Questions and answers on a nanobody against a flavin reductase family protein

Target, a flavin reductase family protein from Bacteroidota (possibly one domain of it): MKEINPLELKLNIFDEIGKKGFLLASGNATNHNSMTVGWASIGYLWRKPMMFVYVRPQRYTYEFMEKNEYFSVNFFHEKYNDVLQLFGTKSGRDIDKMHPQKISPKFFENKVIFYNEAEMVFICRKVYIEDLKPENFFDKTFLKNYPLHDFHRIYYGEIETIFEP

Starting nanobody: EVQLQASGGGFVQPGGSLRLSCAASGSISVFPIVGWFRQAPGKEREFVSAIEGIRDGKSYYADSVKGRFTISRDNSKNTVYLQMNSLRAEDTATYYCAPYNYEDYFDNDDYWGQGTQVTVSS

Modelled complex:
């Protein structure tokens, strides 16, 4: 495990997030879930490095994000795209995501699971939430992303640890 | 693993009708919400319609198709249908069915499967 100083982080967020996607995970060694996400933000707020993740209310992972203090963001080499496709199309309500075939969930320091095969892992503490609101869209064309009125909840995560497993 | 396969496309004149089928290779109930999407050449994929699989589940429609298209779901046949009436030239596209939960990841073209072509032309 190689810990990365946030000030030395080298990440092309548009490639890693927008083109490749990642696994958002929450929960502990005995009860956890994850989903594939292609939308996120990384920044600096309240003098802390921050990860912002967006989850629709009908996702099974939403239940875990609501109940748990921590989440992890797990970036993978593209050879794991079949795993990302599976986790992006199937709910943990309907398949067993706790015992996946190609990746190994591990528990980080009594906080949250992560995946050992990830190239980079962000351990994030949930510190704030906000819901996207339809009345706050200045560009109404983005409302086309919410035909079911299933606006994302934004989870604000303080990045506590960044590492390569 | 359960796959979704769209079929039933074809050529039709304006004002005509087609019914598309989205058949699952297993139990379609593993997908809580199934959606129809379409893509015309040179355009971005767009949402067409979605249906919830639960008892008394809702149906959803893009404004451009509301009143003309009807989505339905038959869990005993593991199939979702899209009845397309009053078809217009702008409905010409490849139509895809997919789990709606896939939408946040659908920007990556590598994850879209086959579709069925609908051509509305005189």
């Amino acid at each position: 495990m190689k810990e990365i100083n946030p000030l030395e982080l080298k990440l092309n967020i548009f490639d890693e997030i927008g083109k490749k996607g990642f696994l958002l995970a929450s929960g502990n060694a005995t009860n956890h879930n994850s989903m594939t996400v292609g939308w996120a933000s990384i920044g600096y707020l309240w003098r802390k490095p921050m990860m912002f993740v967006y989850v629709r209310p009908q996702r099974y992972t939403y239940e875990f994000m609501e109940k748990n203090e921590y989440f992890s963001v797990n970036f993978f080499h593209e050879k794991y795209n079949d795993v990302l496709q599976l986790f992006g199309t199937k709910s943990g309500r309907d398949i067993d995501k706790m015992h996946p075939q190609k990746i190994s969930p591990k528990f980080f320091e009594n906080k949250v699971i992560f995946y050992n095969e990830a190239e980079m892992v962000f351990i994030c503490r949930k510190v704030y939430i906000e819901d996207l609101k339809p009345e706050n869209f200045f560009d109404k064309t983005f409302l086309k992303n919410y035909p079911l009125h299933d606006f994302h909840r934004i989870y604000y995560g303080e990045i506590e640890t960044i590492f390569e497993p | 693993e359960v796959q979704l396969q769209a079929s039933g496309g074809g050529f039709v004149q304006p004002g005509g009708s087609l019914r598309l089928s989205c058949a699952a290779s297993g139990s379609i109930s593993v997908f809580p919400i199934v959606g129809w999407f379409r893509q015309a050449p040179g355009k971005e994929r767009e949402f067409v319609s979605a249906i919830e699989g639960i008892r008394d589940g809702k149906s959803y429609y893009a404004d451009s198709v509301k009143g003309r298209f009807t989505i339905s779901r038959d869990n005993s046949k593991n199939t979702v249908y899209l009845q397309m009436n009053s078809l217009r030239a702008e409905d010409t596209a490849t139509y895809y069915c997919a789990p709606y939960n896939y939408e946040d990841y659908f920007d990556n073209d590598d994850y879209w499967g086959q579709g069925t072509q609908v051509t509305v032309s005189s």

The target site is mostly loops. R56, Q58, R59, K90 and R93 make much of it polar and positively charged, D94 and D150 add negative charge, and P147 and L148 form a greasy patch. Residues are numbered sequentially along each chain, not by an antibody scheme. In the starting design, the binder's first loop (CDR1) lies near the target's K90, D94 and L148, while its third loop (CDR3) reaches R56, R59, T36 and V37. All structures and effects here come from computation; none has been measured at the bench.

Is the mutant with F to S at position 31 and I to Y at position 33 something I'd regret ordering, binding-wise? Both positions are in CDR1. In the starting design, which is the first working design, F31 packs against the target's K90 and I33 against its L148.

Result: Probably; binding is predicted to get worse, so the working design stays as it is. The model cannot place the new side chains with confidence, so there are no new contacts to read. Serine is much smaller than phenylalanine, which may cost contact at K90.

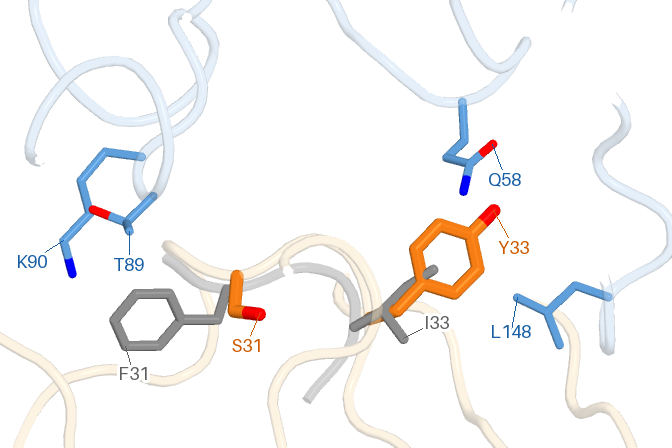
The mutations I to Y at position 33 and F to S at position 31, old side chains gray and new ones orange, near the target's Q58, T89, K90 and L148 in blue. Here and below, any dashes link polar atoms that lie close in one sampled model; only those that persist from model to model count as bonds in the text.

Give a verdict on F to Y at position 31 with P to E at position 32: tighter, looser, or same binding? F31 rests on the target's K90, and its CDR1 neighbor P32 has only slight contact with D94.

Result: Tighter, by prediction, and this mutant becomes the working design. Y31 now covers T89 as well as K90, while E32 hydrogen-bonds to S91 and forms a salt bridge with R93. A negative side chain facing a positive one probably helps, though the two mutations were not separated.

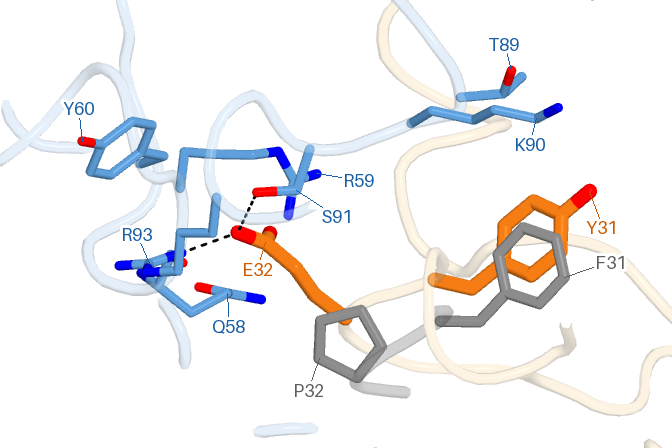
The mutations P to E at position 32 and F to Y at position 31, near the target's Q58, R59, Y60, T89, K90, S91 and R93.

Does Y to F at position 31 with N to V at position 101 make this binder a better binder? In the working design, Y31 packs on the target's T89 and K90. N101, in CDR3, packs on R59 and hydrogen-bonds to the backbone of G88.

Result: No, a worse one, by prediction; the working design is kept. F31 keeps K90 but loses T89, and V101 only grazes R59 and G88. Valine's side chain cannot hydrogen-bond, which may explain part of the loss.

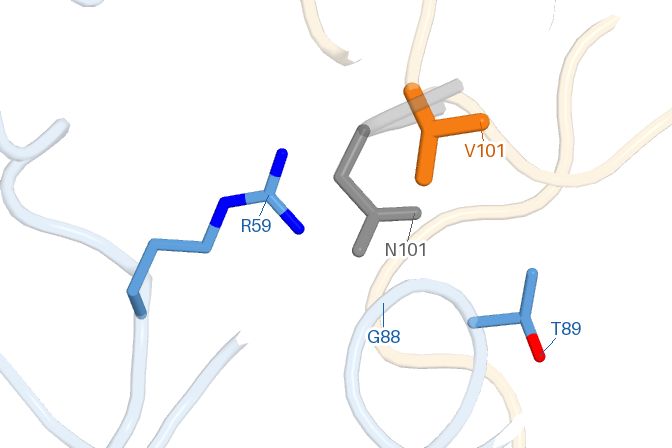
The mutation N to V at position 101, near the target's R59, G88 and T89.

True or false: V to Q at position 30 with Y to R at position 100 strengthens binding to the target. V30, in CDR1, packs on the target's K90 and D94. Y100, in CDR3, hydrogen-bonds to R56 and D150 and packs on both, as well as on P147 and L148.

Result: False; binding is predicted to get weaker, and the working design does not change. Q30 finds hydrogen bonds at K90 and S91, but R100 has only a faint contact with R59. Arginine brings positive charge to a site already rich in it, a likely handicap.

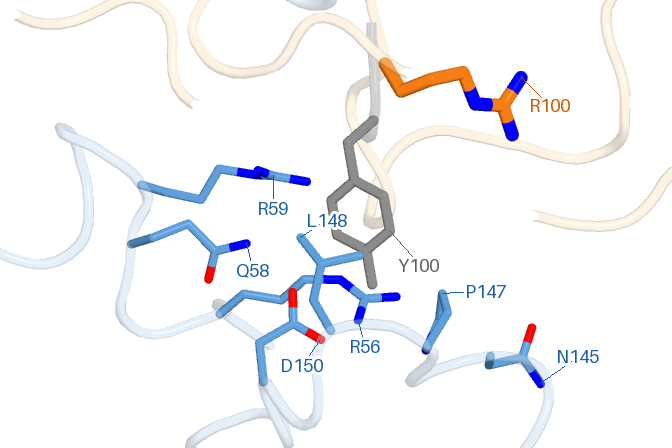
The mutation Y to R at position 100, near the target's R56, Q58, R59, N145, P147, L148 and D150.

Is the mutant with P to K at position 99 and E to D at position 103 something I'd regret ordering, binding-wise? Both are in CDR3. P99 packs on the target's T89, and E103 lies at the edge of W39 and R56 with little contact.

Result: Very probably; binding is predicted to get much worse, and the mutant is dropped. Its pose is too uncertain to show what replaced the old contacts. Lysine adds positive charge beside a positive surface, which may contribute, but the pair cannot be untangled.

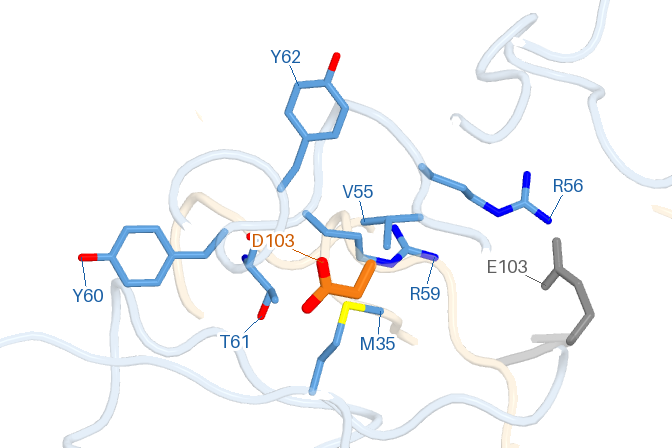
The mutation E to D at position 103, with the mutant laid onto the earlier design's pose, near the target's M35, V55, R56, R59, Y60, T61 and Y62.

Give a verdict on Y to T at position 100 with D to I at position 110: tighter, looser, or same binding? Y100 holds the target's R56 and D150 by hydrogen bonds and packs on P147 and L148. D110, also in CDR3, has no lasting contact with the target.

Result: Much looser, by prediction; the working design stands. Again the model settles on no reliable pose. Threonine is far smaller than tyrosine and has no ring, so it probably cannot cover the same surface.

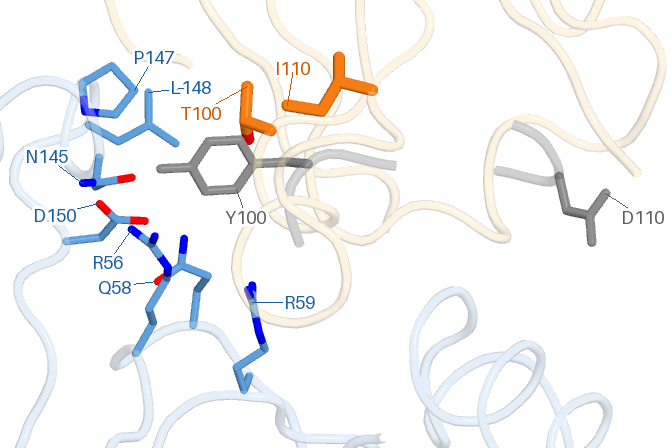
The mutations Y to T at position 100 and D to I at position 110, near the target's R56, Q58, R59, N145, P147, L148 and D150.

Does N to Y at position 101 with Y to L at position 102 make this binder a better binder? N101 packs on the target's R59 and hydrogen-bonds to the backbone of G88, while its CDR3 neighbor Y102 packs on T89.

Result: Yes, it is predicted to, and this mutant is the new working design. Y101 spreads over R56, Q58 and R59 and hydrogen-bonds to Q58, whereas L102 keeps no steady contact. The larger aromatic side chain at 101 is the likelier source of the gain, though both changed together.

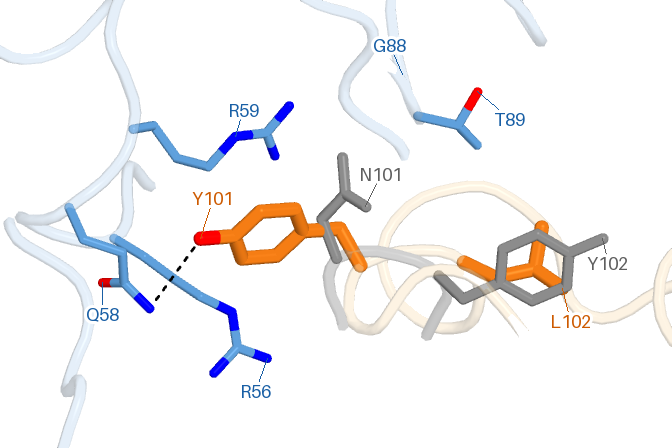
The mutations N to Y at position 101 and Y to L at position 102, near the target's R56, Q58, R59, G88 and T89.

True or false: V to K at position 30 with E to Q at position 32 strengthens binding to the target. V30 packs on the target's K90. E32 forms salt bridges with R59 and R93 and hydrogen-bonds to S91.

Result: False; binding is predicted to get weaker, so nothing is carried forward. K30 still packs on K90, and Q32 hydrogen-bonds to the backbone of Q58. Neutral glutamine cannot form salt bridges with the arginines, a plausible reason for the loss.

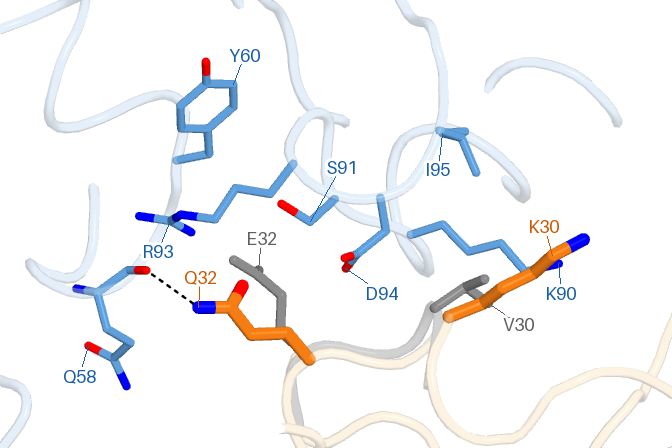
The mutations E to Q at position 32 and V to K at position 30, near the target's Q58, Y60, K90, S91, R93, D94 and I95.

Is E to D at position 52 something I'd regret ordering, binding-wise? This residue is in the second loop, CDR2, and E52 makes no steady contact with the target.

Result: No; it is predicted to improve binding, and it joins the working design. D52 doesn't touch the target either. Elsewhere, E32 loses its salt bridge with R59 and sits near the like-charged D94, so the contacts do not explain the gain.

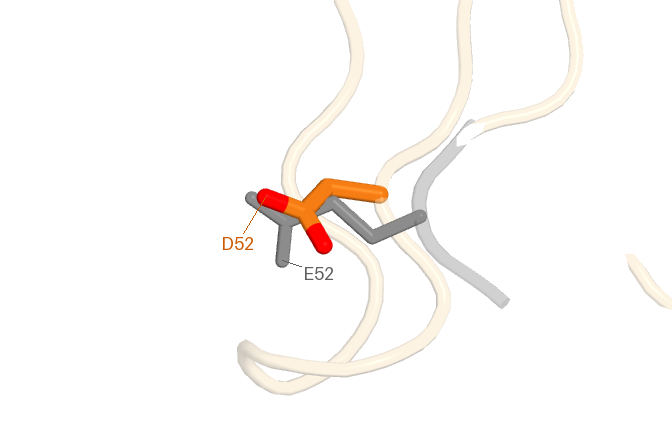
The mutation E to D at position 52, with no target residue close enough to be drawn.

Give a verdict on S to E at position 29 with Y to L at position 105: tighter, looser, or same binding? S29, in CDR1, has marginal contact with the target's D94. Y105, in CDR3, packs on T36, G88 and T89 and hydrogen-bonds to the backbones of G88 and T89.

Result: Tighter, by prediction, and this mutant becomes the working design. E29 is still marginal at D94, and L105 keeps T36 and G88 but gives up the hydrogen bonds. The binder's Q3 gains one to Q85, which may compensate in part; the contacts give no fuller answer.

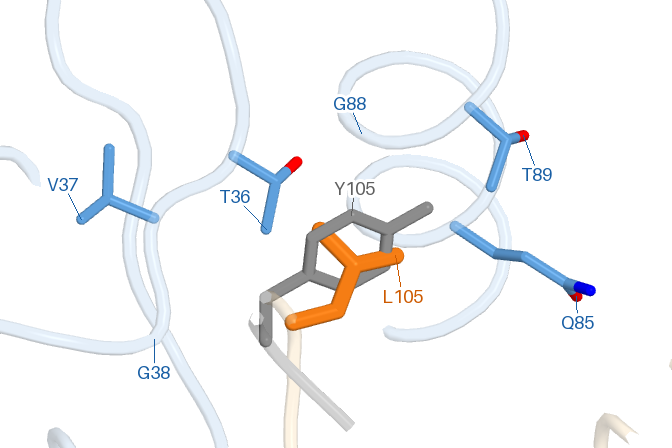
The mutation Y to L at position 105, near the target's T36, V37, G38, Q85, G88 and T89.

Does Y to W at position 100 with D to S at position 104 make this binder a better binder? Y100 hydrogen-bonds to the target's R56 and D150 and packs on P147 and L148. D104, also in CDR3, has a salt bridge with R56 and a backbone pairing with G38.

Result: No, a worse one, by prediction; the working design remains. W100 still packs on R56, P147 and L148 and bonds to D150, but the hydrogen bond to R56 is gone. S104 only skims G38. The lost polar contacts with R56 may matter.

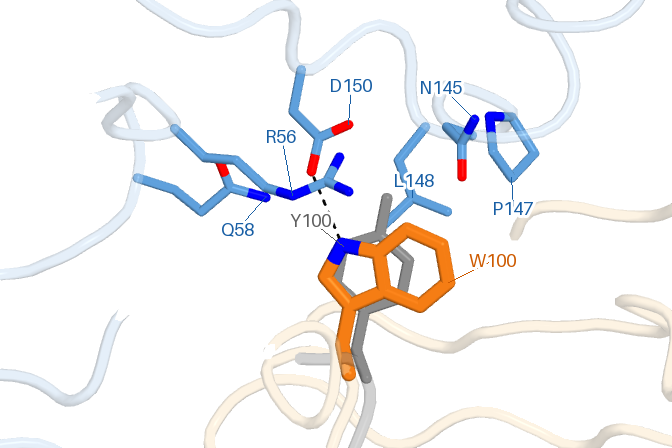
The mutation Y to W at position 100, near the target's R56, Q58, N145, P147, L148 and D150.

True or false: Y to N at position 31 strengthens binding to the target. Y31 packs on the target's T89 and K90, and here it changes alone.

Result: False; binding is predicted to get weaker, and Y31 stays. N31 turns to R93 and D94, hydrogen-bonding to D94, while Q3 loses its contacts with Q85. Asparagine has no aromatic ring to lay over T89 and K90, which probably outweighs the new bonds.

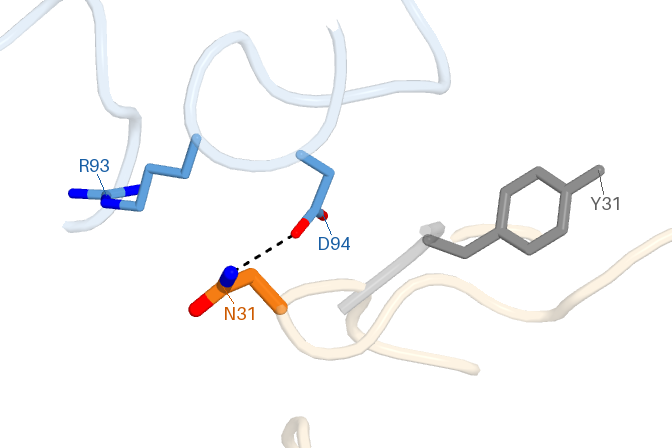
The mutation Y to N at position 31, with the old binder laid onto the new pose, near the target's R93 and D94.

Is the mutant with Y to R at position 101 and D to Y at position 107 something I'd regret ordering, binding-wise? Y101 packs on the target's R56, Q58 and R59. D107, in CDR3, pairs through its backbone with G18.

Result: Very probably; binding is predicted to get much worse, and the working design is untouched. Y107 gains contacts with G18, K19 and K20, but R101 sits close to R59. Two positive charges side by side likely repel.

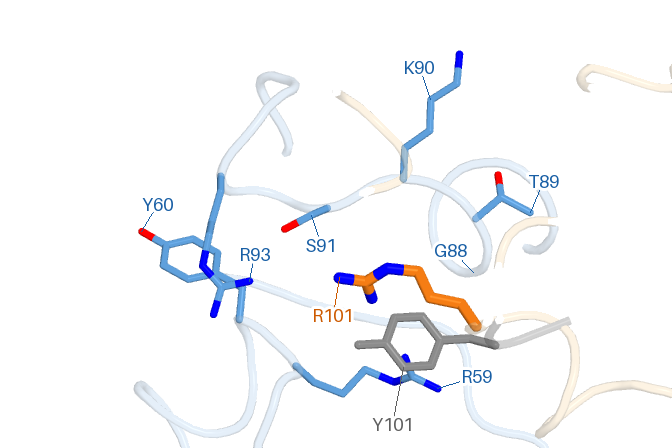
The mutation Y to R at position 101, near the target's R59, Y60, G88, T89, K90, S91 and R93.

Give a verdict on P to N at position 99 with F to D at position 106: tighter, looser, or same binding? P99 packs on the target's T89, and F106, also in CDR3, packs on K20, L84 and Q85.

Result: Much looser, by prediction; neither mutation is kept. N99 hydrogen-bonds to the backbone of T89, but D106 holds nothing steadily, and E1 and Q3 lose their hydrogen bonds to Q85. Small, charged aspartate probably cannot replace phenylalanine's greasy contact.

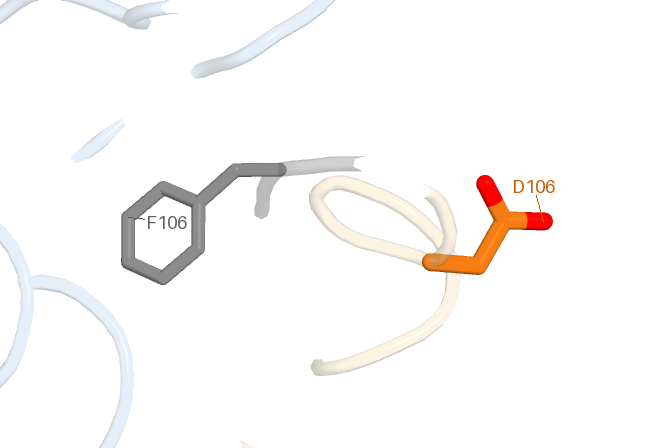
The mutation F to D at position 106, with the old binder laid onto the new pose and no target residue close enough to be drawn.

Does I to F at position 33 make this binder a better binder? I33 packs on the target's Q58 and L148.

Result: No, a much worse one, by prediction; I33 stays in the working design. F33 touches the same two residues, so its own contacts do not explain the drop. Around it, Q3 loses its hydrogen bond to Q85 and Y100 no longer packs on R56. The bulkier ring may fit poorly here.

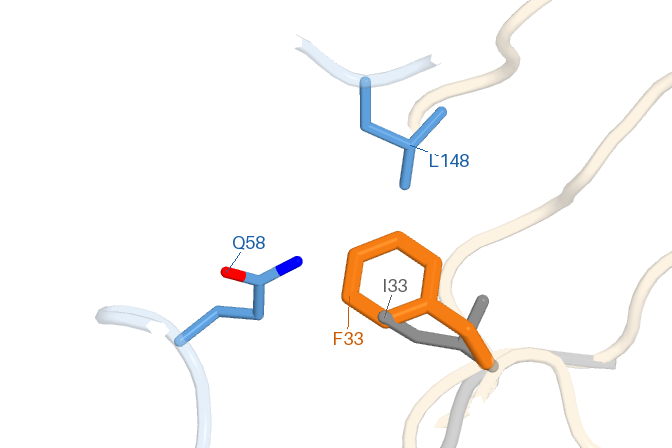
The mutation I to F at position 33, near the target's Q58 and L148.

True or false: D to S at position 104 strengthens binding to the target. D104 has a salt bridge with the target's R56 and a backbone pairing with G38. This time it changes without position 100.

Result: False; binding is predicted to be essentially unchanged, and the working design keeps D104. S104 packs on W39 and hydrogen-bonds to R56, which may make up for the lost charge pairing. It also suggests that W100 caused most of the earlier pair's loss.

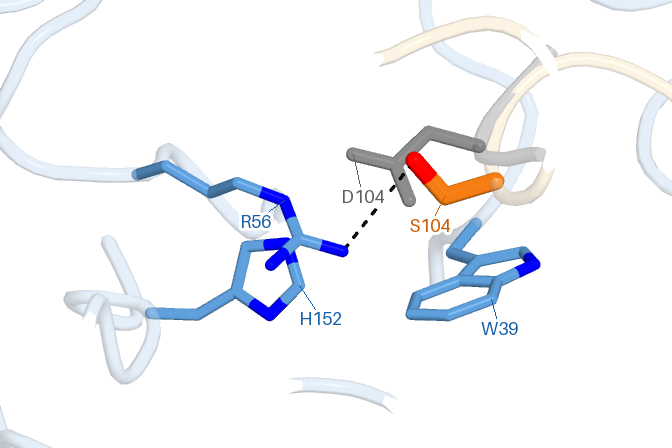
The mutation D to S at position 104, near the target's W39, R56 and H152.

Is Y to I at position 101 something I'd regret ordering, binding-wise? Y101 packs on the target's R56, Q58 and R59, and nothing else changes.

Result: Very probably; binding is predicted to get much worse, and Y101 is kept. I101 shifts to R59, G88 and T89, and the E1 and Q3 hydrogen bonds to Q85 disappear. Isoleucine is greasy but has no aromatic ring, so it likely covers the arginines less well.

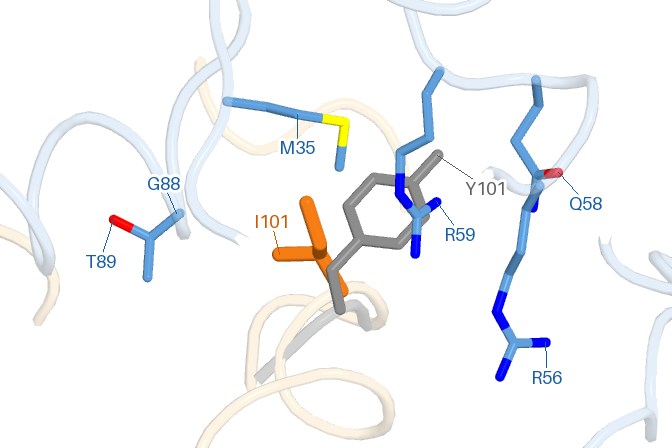
The mutation Y to I at position 101, near the target's M35, R56, Q58, R59, G88 and T89.

Give a verdict on V to A at position 30 with Y to A at position 101: tighter, looser, or same binding? V30 packs on the target's K90, D94 and I95, and Y101 on R56, Q58 and R59.

Result: Much looser, by prediction; the working design holds. A30 keeps only K90 and the backbone pairing with S91, and A101 hardly meets R59 and G88. Alanine is simply too small to fill either place, a likely cause, though the two shares cannot be divided.

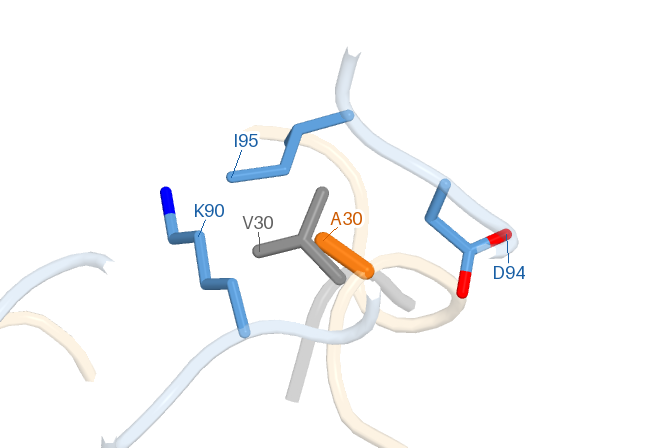
The mutation V to A at position 30, near the target's K90, D94 and I95.

The best design overall is therefore the mutant that brought in E29 and L105, built on the earlier gains. It differs from the start by S to E at 29, F to Y at 31, P to E at 32, E to D at 52, N to Y at 101, Y to L at 102 and Y to L at 105, and it is predicted to bind far better than the start.

Final design: EVQLQASGGGFVQPGGSLRLSCAASGSIEVYEIVGWFRQAPGKEREFVSAIDGIRDGKSYYADSVKGRFTISRDNSKNTVYLQMNSLRAEDTATYYCAPYYLEDLFDNDDYWGQGTQVTVSS

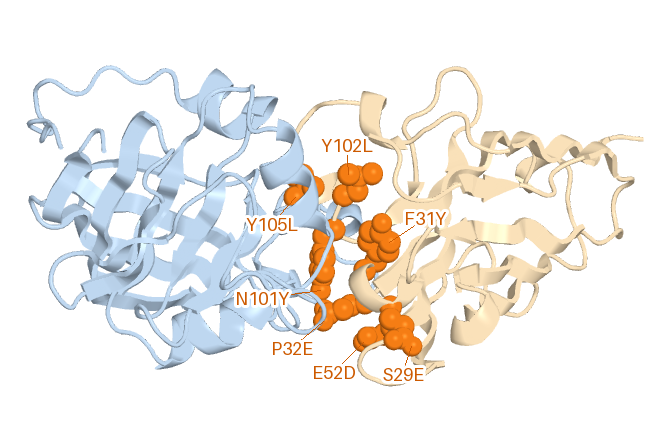
The whole final complex, target pale blue and binder pale orange, with the side chains that differ from the start as orange spheres.

What does this target want from a binder? The predictions favor tyrosine at two CDR3 positions. Y101 lies over the target's R56, Q58 and R59, and isoleucine alone there is much worse; valine, arginine and alanine also lost, each alongside another mutation. Y100 bridges R56, D150 and the greasy P147 and L148. Arginine, threonine and tryptophan all did worse there, again in pairs, though the tryptophan result is the clearest because the accompanying change at 104 is nearly neutral alone.

In CDR1, the predictions favor an aromatic residue at 31, over T89 and K90, and a compact greasy isoleucine at 33, against Q58 and L148. An acid at 32 suits R93 and S91, and valine at 30 seems worth keeping, but neither position was tested alone. At the edge of the site, F106 against K20, L84 and Q85 and P99 against T89 also look worth keeping, with the same doubt.

What is best avoided? Extra positive charge near the arginines and lysines, and small side chains where a tyrosine covers the surface. Position 104 tolerates serine. The gains with D52, and with E29 and L105 together, are predicted but poorly explained by contacts, so they are weaker guides for other designs.